# Swap by swap: an antibody Fv against a DUF2577 protein

The target is a DUF2577 family protein from Cellulosilyticum, possibly a single domain of it: MINNPYNGILSIIKQQNNTSSPAVVIGKVISNNPLSVSIGELFLDREDLMVNENIKGFNQGDTLAMVPTSNKQKYIILCKVVNL

The starting binder is an antibody Fv: VH: QVQLQQSDAELVKPGASVKISCKASGYNFTFFAMHWVKQKPEQGLEWIGYIIPENGDTKYNEKFKGKATLTADKSSSTAYMQLNSLTSEDSAVYFCKMIDQGYWGQGTTLTVSS VL: DIVMTQSQKFMSTSLGNRVSVTCKASQNVYKRLAWFQQKPGQSPKTLIYSAHKRASGVPDRFTGSGSGTDFTLTINNVQSEDLAEYFCQQYDELPHTFGGGTKLEIK

Here is the predicted structure of the unmutated complex.
């Protein structure tokens, strides 16, 4: 009850409620040690990233769902995703 | 070795269209956005836009909306930029580049002349 | 659009010297700043990204510093192959914008 993962996601969404809806960004894992991610226009390394602590690891080519912080200086990795 | 190989220089007449290619090798093409940049000696460097090859998503500088169209072919690892309704103001060197820390293509010179 | 200003269009120096190229943004771009080198007749080459991180294969005599609006590319122990034009670029906001360039001559 206290550790509901949806409350964590809701908190992130509330952090971004200035005047726009939160935007989910798709990332690609470029390397996993050290972690680096491409989100299209940006290459992000460890100093640019925050990670859902429940993710056990990353492999090159993994697709990520991410959200930026309000000033877009950090990107929060929410989960790994796949196409079905 | 990462390499971005662009198509040859073009000499075209006003009003025509041109399609410049940028073939990528030495990395996974779908992992990085492909950016396009225009260089004129008197106007410097201008960012045109990018394409994300994985899904085809694009962003454009407003100055180039309607002028430039970006596409990508994942099977050939090739990005394309089409420039329409050419005028002498479009005469420049055009570069493709992968993500900001990455590599630049060798450039494609476009000359629009009567 | 964010205006990037390189106030020095030309700089001259001698081999082995230290030179600093400056770049000023019209608003806070945080650390989303890159430096490029372009030698005559060649395509640009990325030197620095994230204001301070060297791109792969770039000698450590090239260093980037600053954040926010004021940025500096420092070239230590200038070599003859450093004859080039140097550009800054912000990539914090679209459209990405470039400085006007600084041409470095080596005497």

The site centers on the target loop from I39 to D45. Around it lie strand residues K28, I30 and S38, helical E47 and D48, and another loop, N71 to Q73. Binder residues carry H: for the heavy chain or L: for the light, target residues have no prefix, and numbering is sequential along each chain.

All structures and binding effects here are predicted in silico, not measured. Each mutant is built from and compared with the incumbent, the best design so far.

## 1. H:F32M, L:Y30K, L:D92T, L:L94Y

H:F32 packs against I30 and S38, and L:Y30 against N71 and Q73. L:D92 hydrogen-bonds to Q73, while L:L94 grazes E41.

The variant is predicted to bind the target worse, so the starting design stays. H:M32 touches F43 instead, L:K30 keeps only Q73, and L:T92 has no steady partner. The H:E54 salt bridge to K28 and the L:R32 bond to the K72 backbone also go. L:Y94 gains a hydrogen bond to E41, apparently too little compensation.

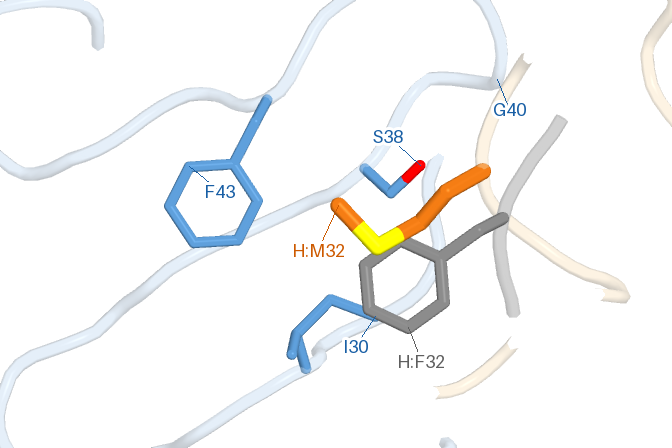
H:F32M near I30, S38, G40 and F43, with the old side chain gray, the new one orange and target residues blue. Throughout, dashed lines are the polar contacts of just the one model drawn; the text follows the consensus of the predictions, so the two can differ.

## 2. L:R32E

L:R32, in CDR-L1, lies against L42, forms a salt bridge with D48 and hydrogen-bonds to the K72 backbone.

The variant's predicted affinity is far lower than the incumbent's, and the swap is dropped. No reliable pose emerges. Glutamate probably repels D48, and it cannot donate arginine's hydrogen bond.

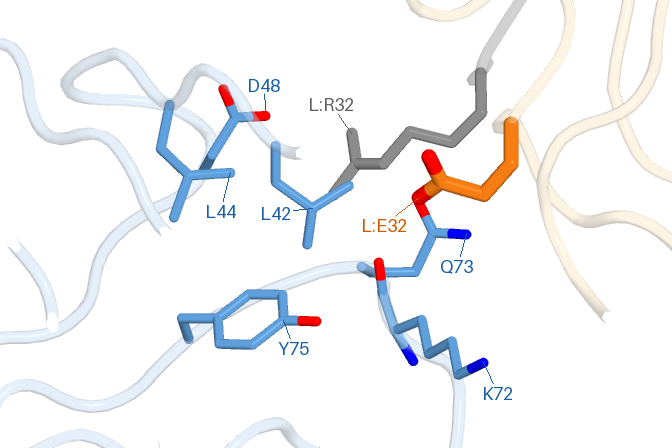
L:R32E with L42, D48, K72 and Q73.

## 3. H:A33N, H:Y50R, L:Y30K, L:S50Y

H:A33 sits against G40, H:Y50 against E41, and L:Y30 against N71 and Q73. L:S50 only brushes E47.

Once these swaps are introduced, the Fv is expected to bind much more weakly, and none is kept. It cannot be placed with confidence. Crowding near G40 is plausible, but no swap can be blamed individually.

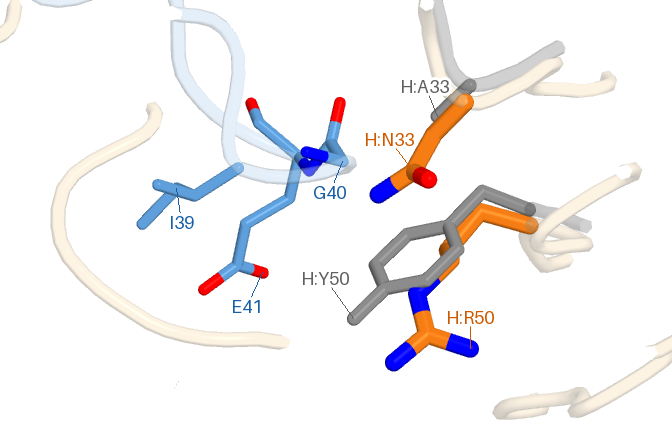
H:A33N and H:Y50R near I39, G40 and E41, with the variant laid onto the earlier pose.

## 4. H:F32L, H:I99R, H:Q101Y, L:K31V

H:F32 covers I30 and S38. In CDR-H3, H:I99 touches L42 and F43, and H:Q101 touches F43. L:K31 pairs with E47 and D48.

This variant is modelled to bind far worse and is discarded. Its pose is uncertain. Putting a charge beside hydrophobic L42 and F43 could hurt, as could removing one from beside the acidic helix.

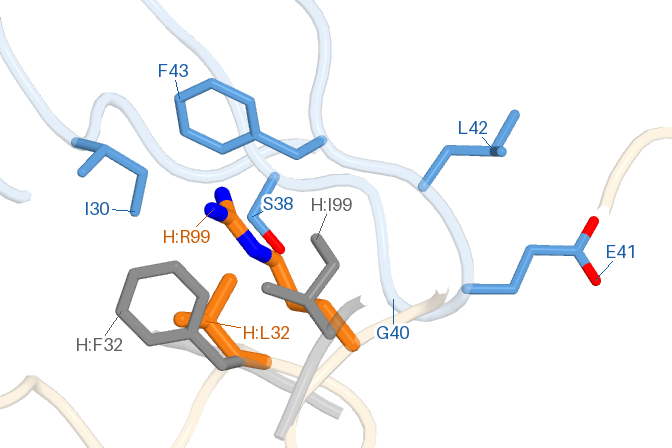
H:I99R and H:F32L near I30, S38, L42 and F43, with the variant laid onto the earlier pose.

## 5. H:Y50F, H:D100F, H:Q101G, L:R32A

H:Y50 rests on E41 and H:Q101 on F43, while H:D100 has no steady partner. L:R32 engages L42, D48 and K72.

Computed affinity falls far below the incumbent's, so nothing carries forward. There is no trustworthy pose. Losing arginine's reach and charge is a likely contributor, given mutant 2, though the other swaps may also matter.

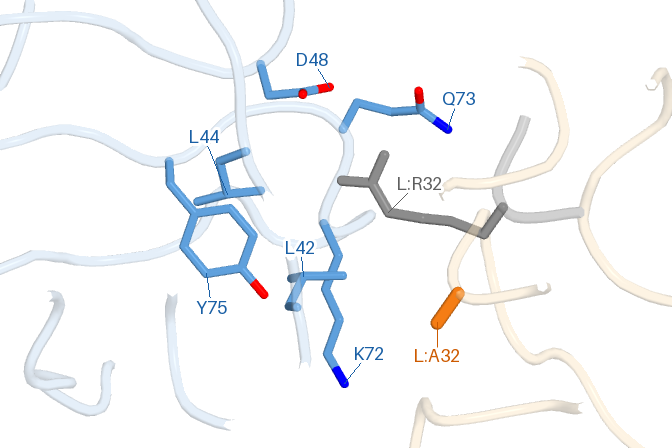
L:R32A with L42, D48, K72 and Q73.

## 6. H:I52K

H:I52, in CDR-H2, makes no lasting contact with the target.

With H:I52K, the Fv becomes a tighter binder in the prediction, and this mutant is the new incumbent. The lysine forms a salt bridge with E41 and hydrogen-bonds to the I39 backbone. Its long, positively charged side chain seems to reach polar partners that isoleucine cannot use.

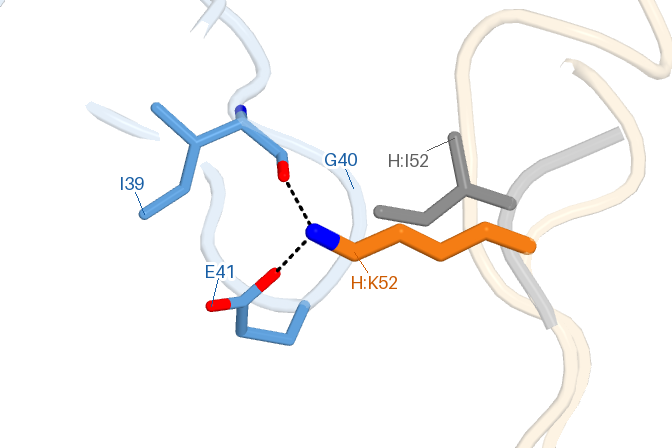
H:I52K beside I39, G40 and E41.

## 7. H:D100E

In the incumbent, H:D100 lightly touches E41, L42 and F43.

The H:D100E variant is predicted to bind about as well, and the incumbent stays. Glutamate makes the same faint contacts, so its extra methylene seems to add nothing in this setting.

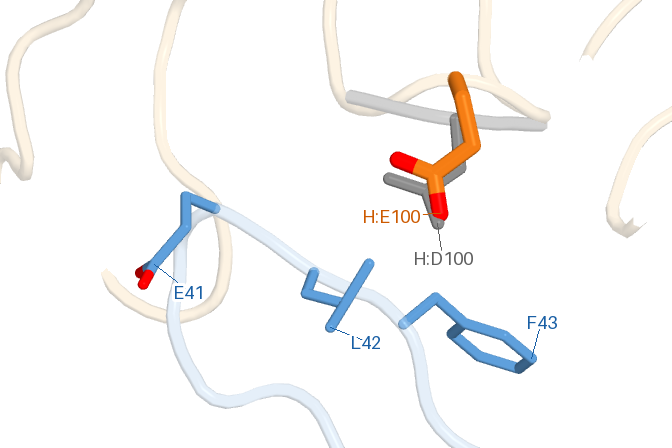
H:D100E beside E41, L42 and F43.

## 8. L:R32H

Here L:R32 packs against L42 and hydrogen-bonds to the K72 backbone.

The variant's modelled affinity is lower than the incumbent's, so arginine stays. Histidine touches K72 but loses L42 and the hydrogen bond. Elsewhere, some packing is gained, but H:K52 releases the I39 backbone and L:Y30 leaves Q73. A shorter, mostly neutral side chain probably cannot span the same partners.

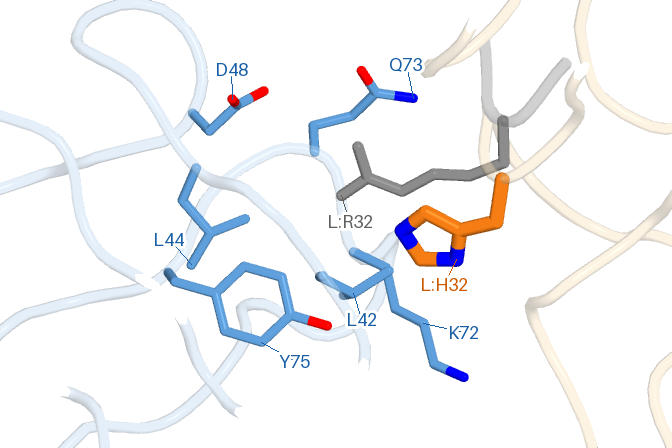
L:R32H with L42, D48, K72 and Q73.

## 9. L:D92N

L:D92, in CDR-L3, now only skims Q73.

Once L:D92N is introduced, the Fv is predicted to bind more tightly, and it becomes the incumbent. L:N92 hydrogen-bonds to Q73, and L:R32 gains a bond to the Q73 backbone. Asparagine is about aspartate's size, but its neutral amide can both donate and accept hydrogen bonds, which may better suit glutamine.

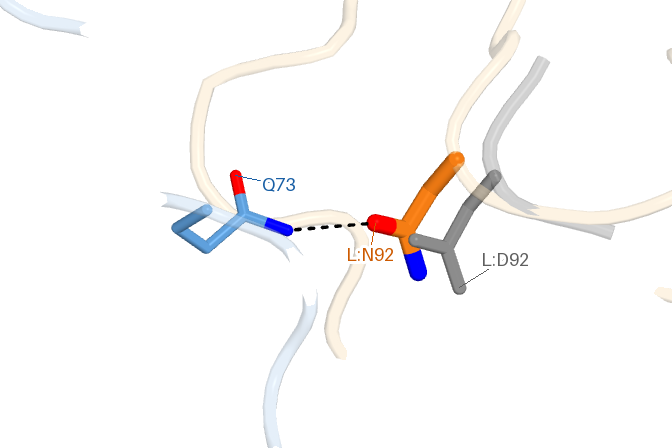
L:D92N beside Q73.

## 10. H:A33N, H:Y50K, L:R32N, L:Y91S

H:A33 packs against G40 and E41 and shares a backbone hydrogen bond with G40. H:Y50 touches E41, L:Y91 touches L42, and L:R32 engages L42, D48 and Q73.

The variant is computed to bind worse and is set aside. It adopts a different pose: H:N33 bonds to D45, E47 and D48, and H:K50 pairs with E47 and D48. L:N32 has no steady contact, and L:S91 merely grazes K74. These new polar contacts apparently do not replace the original grip.

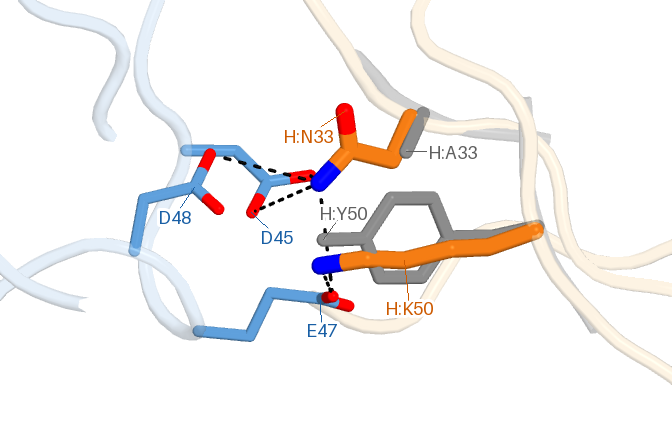
H:A33N and H:Y50K near D45, E47 and D48, with the old binder laid onto the new pose.

## 11. H:A33L

H:A33, in CDR-H1, lies against G40 and E41, bonded backbone to backbone with G40.

Predicted affinity is far lower than the incumbent's, so alanine stays. No convincing pose is found. Backbones this close probably leave no room for leucine, a reading that also fits the mutants carrying H:A33N.

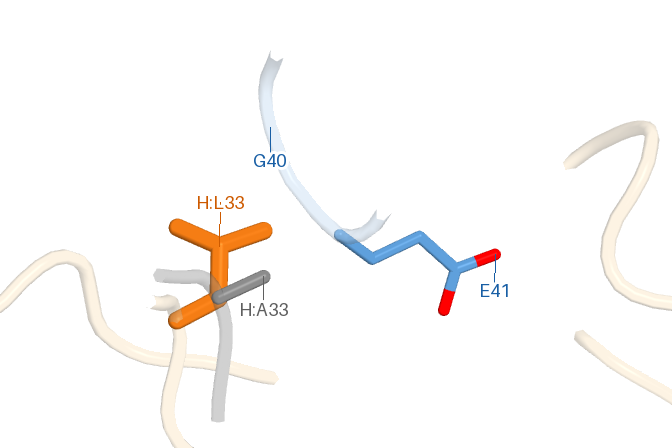
H:A33L beside G40 and E41.

## 12. H:F31R, H:F32Y, H:D100E, L:Y30F

H:F31 covers K28, I30 and G61, and its backbone bonds to S38. H:F32 covers I30 and S38, H:D100 brushes L42 and F43, and L:Y30 meets N71 and Q73.

With these swaps, the Fv is expected to be a much weaker binder, and they are dropped. The pose is unresolved. H:D100E was harmless alone, so suspicion falls on the others, perhaps arginine next to positively charged K28.

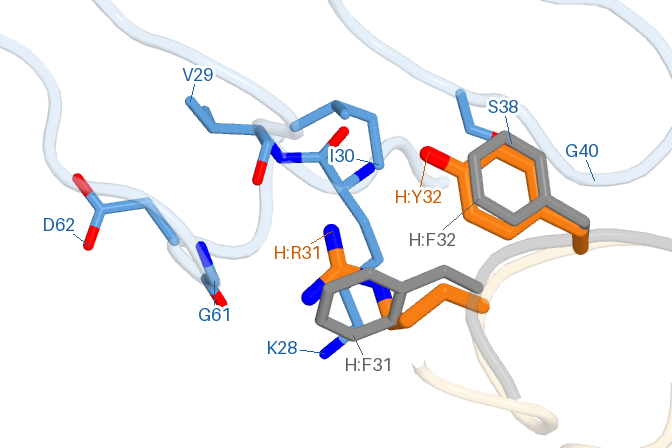
H:F31R and H:F32Y near K28, I30, S38 and G61, with the variant laid onto the earlier pose.

## 13. H:I99P, H:D100E, H:Q101M, L:K31R

H:I99 packs against E41 and F43, H:D100 grazes L42 and F43, and H:Q101 touches F43. L:K31 only skims E47 and Q73.

The variant is predicted to bind better, and all four swaps enter the incumbent. H:P99 keeps the E41 contact, while H:E100 packs against L42 and hydrogen-bonds to the F43 backbone. H:M101 and framework residue L:Y49 both touch F43, and L:R31 just brushes Q73.

H:D100E made no evident difference alone, so context seems to matter. Proline may shape the loop to position glutamate, and methionine may suit the aromatic ring, but the credit belongs to the set.

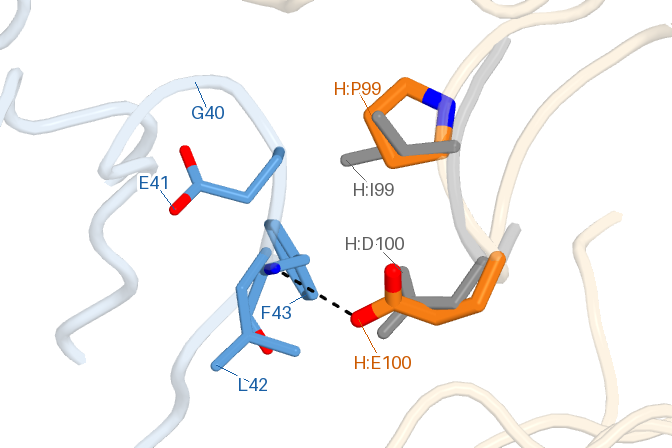
H:I99P and H:D100E beside G40, E41, L42 and F43.

## 14. H:Y50K

H:Y50, in CDR-H2, packs against E41.

The variant's computed affinity is far below the incumbent's, and tyrosine stays. Lysine still touches E41 and even adds a salt bridge, but H:E54 loses K28 and H:E100 loses L42. Tyrosine's particular shape may support the surrounding interface, and H:K52 already offers E41 a countercharge.

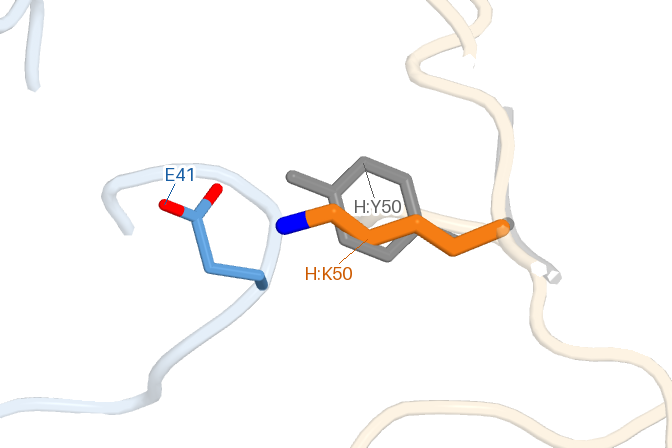
H:Y50K beside E41.

## 15. H:Y50Q, L:S50G, L:K53I, L:N92S

H:Y50 rests on E41, and L:S50 brushes E47. L:K53 forms salt bridges with D45 and E47, and L:N92 bonds to Q73.

Once these swaps are made, predicted binding is much weaker, and the incumbent holds. The pose shifts. H:Q50 only grazes E41, L:S92 loses Q73, and H:F31 leaves K28, I30 and S38. L:I53 packs against D45, L:G50 skims it and L:R31 pairs with it, but these contacts seemingly cannot offset the lost anchors.

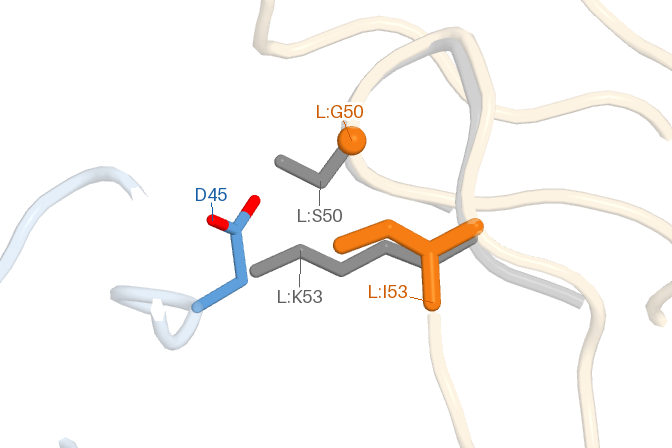
L:K53I and L:S50G near D45, with the old binder laid onto the new pose.

## 16. H:F32Y, H:Y50W, L:R32F, L:S50T

H:F32 covers I30 and S38, H:Y50 touches E41, and L:S50 brushes E47. L:R32 packs against L42, pairs with D48 and bonds to Q73.

This variant is modelled to bind far worse and is discarded. H:Y32 and H:W50 keep the old contacts, and L:T50 skims E47 and D48. L:F32 packs against L42 and K72 but cannot make arginine's polar bonds, and L:N92 also loses Q73. Those losses may outweigh new bonds from L:R31 to Q73 and L:H52 to E47, though no swap is isolated.

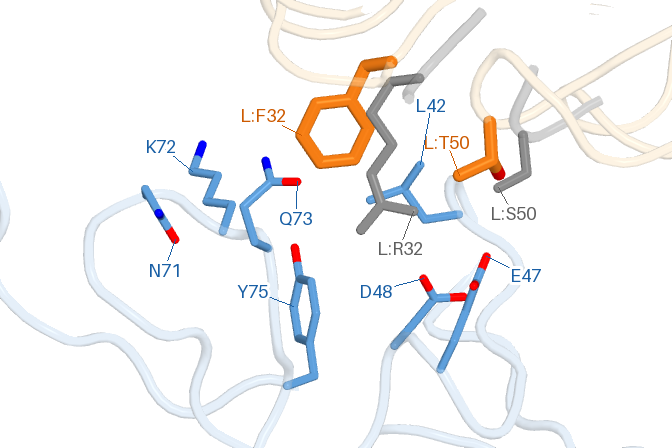
L:R32F and L:S50T with L42, E47, D48, K72 and Q73.

## 17. H:E100L

H:E100 packs against L42 and hydrogen-bonds to the F43 backbone.

Predicted affinity is lower than the incumbent's, so glutamate stays. Leucine only grazes L42 and F43, while L:R32 loses L42 and L:Y49 loses F43. Despite the hydrophobic neighbors, this position seems to need a side chain that can bond to the backbone.

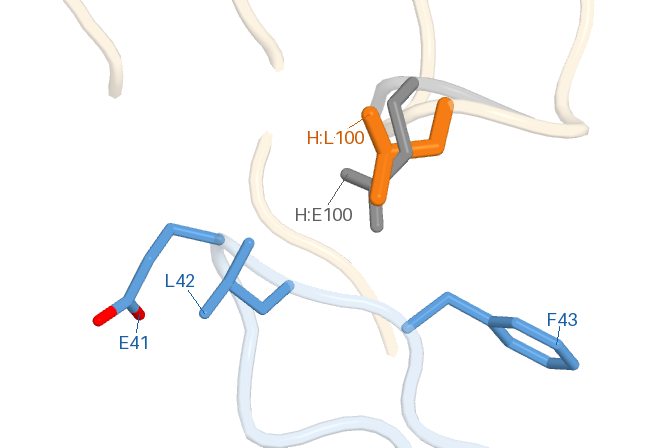
H:E100L beside E41, L42 and F43.

## The final design and what the target wants

The best design overall is mutant 13: VH: QVQLQQSDAELVKPGASVKISCKASGYNFTFFAMHWVKQKPEQGLEWIGYIKPENGDTKYNEKFKGKATLTADKSSSTAYMQLNSLTSEDSAVYFCKMPEMGYWGQGTTLTVSS VL: DIVMTQSQKFMSTSLGNRVSVTCKASQNVYRRLAWFQQKPGQSPKTLIYSAHKRASGVPDRFTGSGSGTDFTLTINNVQSEDLAEYFCQQYNELPHTFGGGTKLEIK

It carries H:I52K, H:I99P, H:D100E, H:Q101M, L:K31R and L:D92N. Its interface is modelled with confidence, and it is predicted to bind far better than the start.

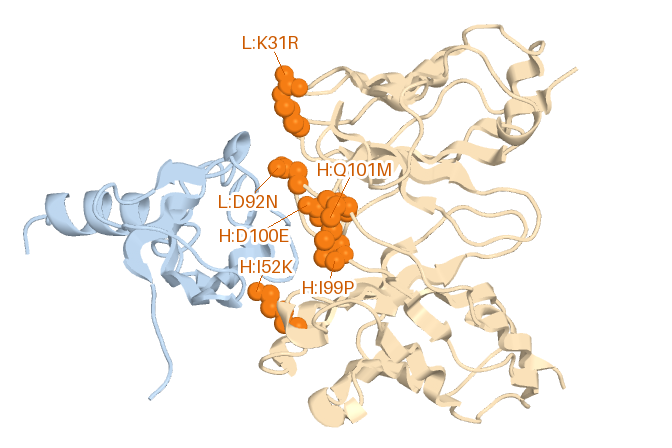
The final complex, with the target pale blue, the binder pale orange and side chains that differ from the start as orange spheres.

The predictions favor a binder that grips both the backbone and the side chains of the loop from I39 to F43. That means a small residue at H:33 against G40, tyrosine at H:50 against E41, and lysine at H:52 reaching I39 and E41. In CDR-H3, proline, glutamate and methionine at H:99 to H:101 are favored as a set, with L:Y49 and L:Y91 adding packing on F43 and L42.

On the light chain, the predictions favor arginine at L:32, spanning L42, D48 and Q73, and asparagine at L:92 for Q73. The design also retains aromatics at H:31 and H:32 over I30 and at L:30 by Q73, along with H:E54 opposite K28 and L:K53 opposite D45 and E47. None of these retained residues was swapped alone, so their individual roles are less certain.

The predictions argue against bulk at H:33, leucine in place of H:E100, and every replacement tried for L:R32 or H:Y50, though many were tested only in combination. Positive charge near this acidic site is favored only where it fits: lysine pairs with E41 from either H:52 or H:50, yet predicted binding improves with the first and falls sharply with the second.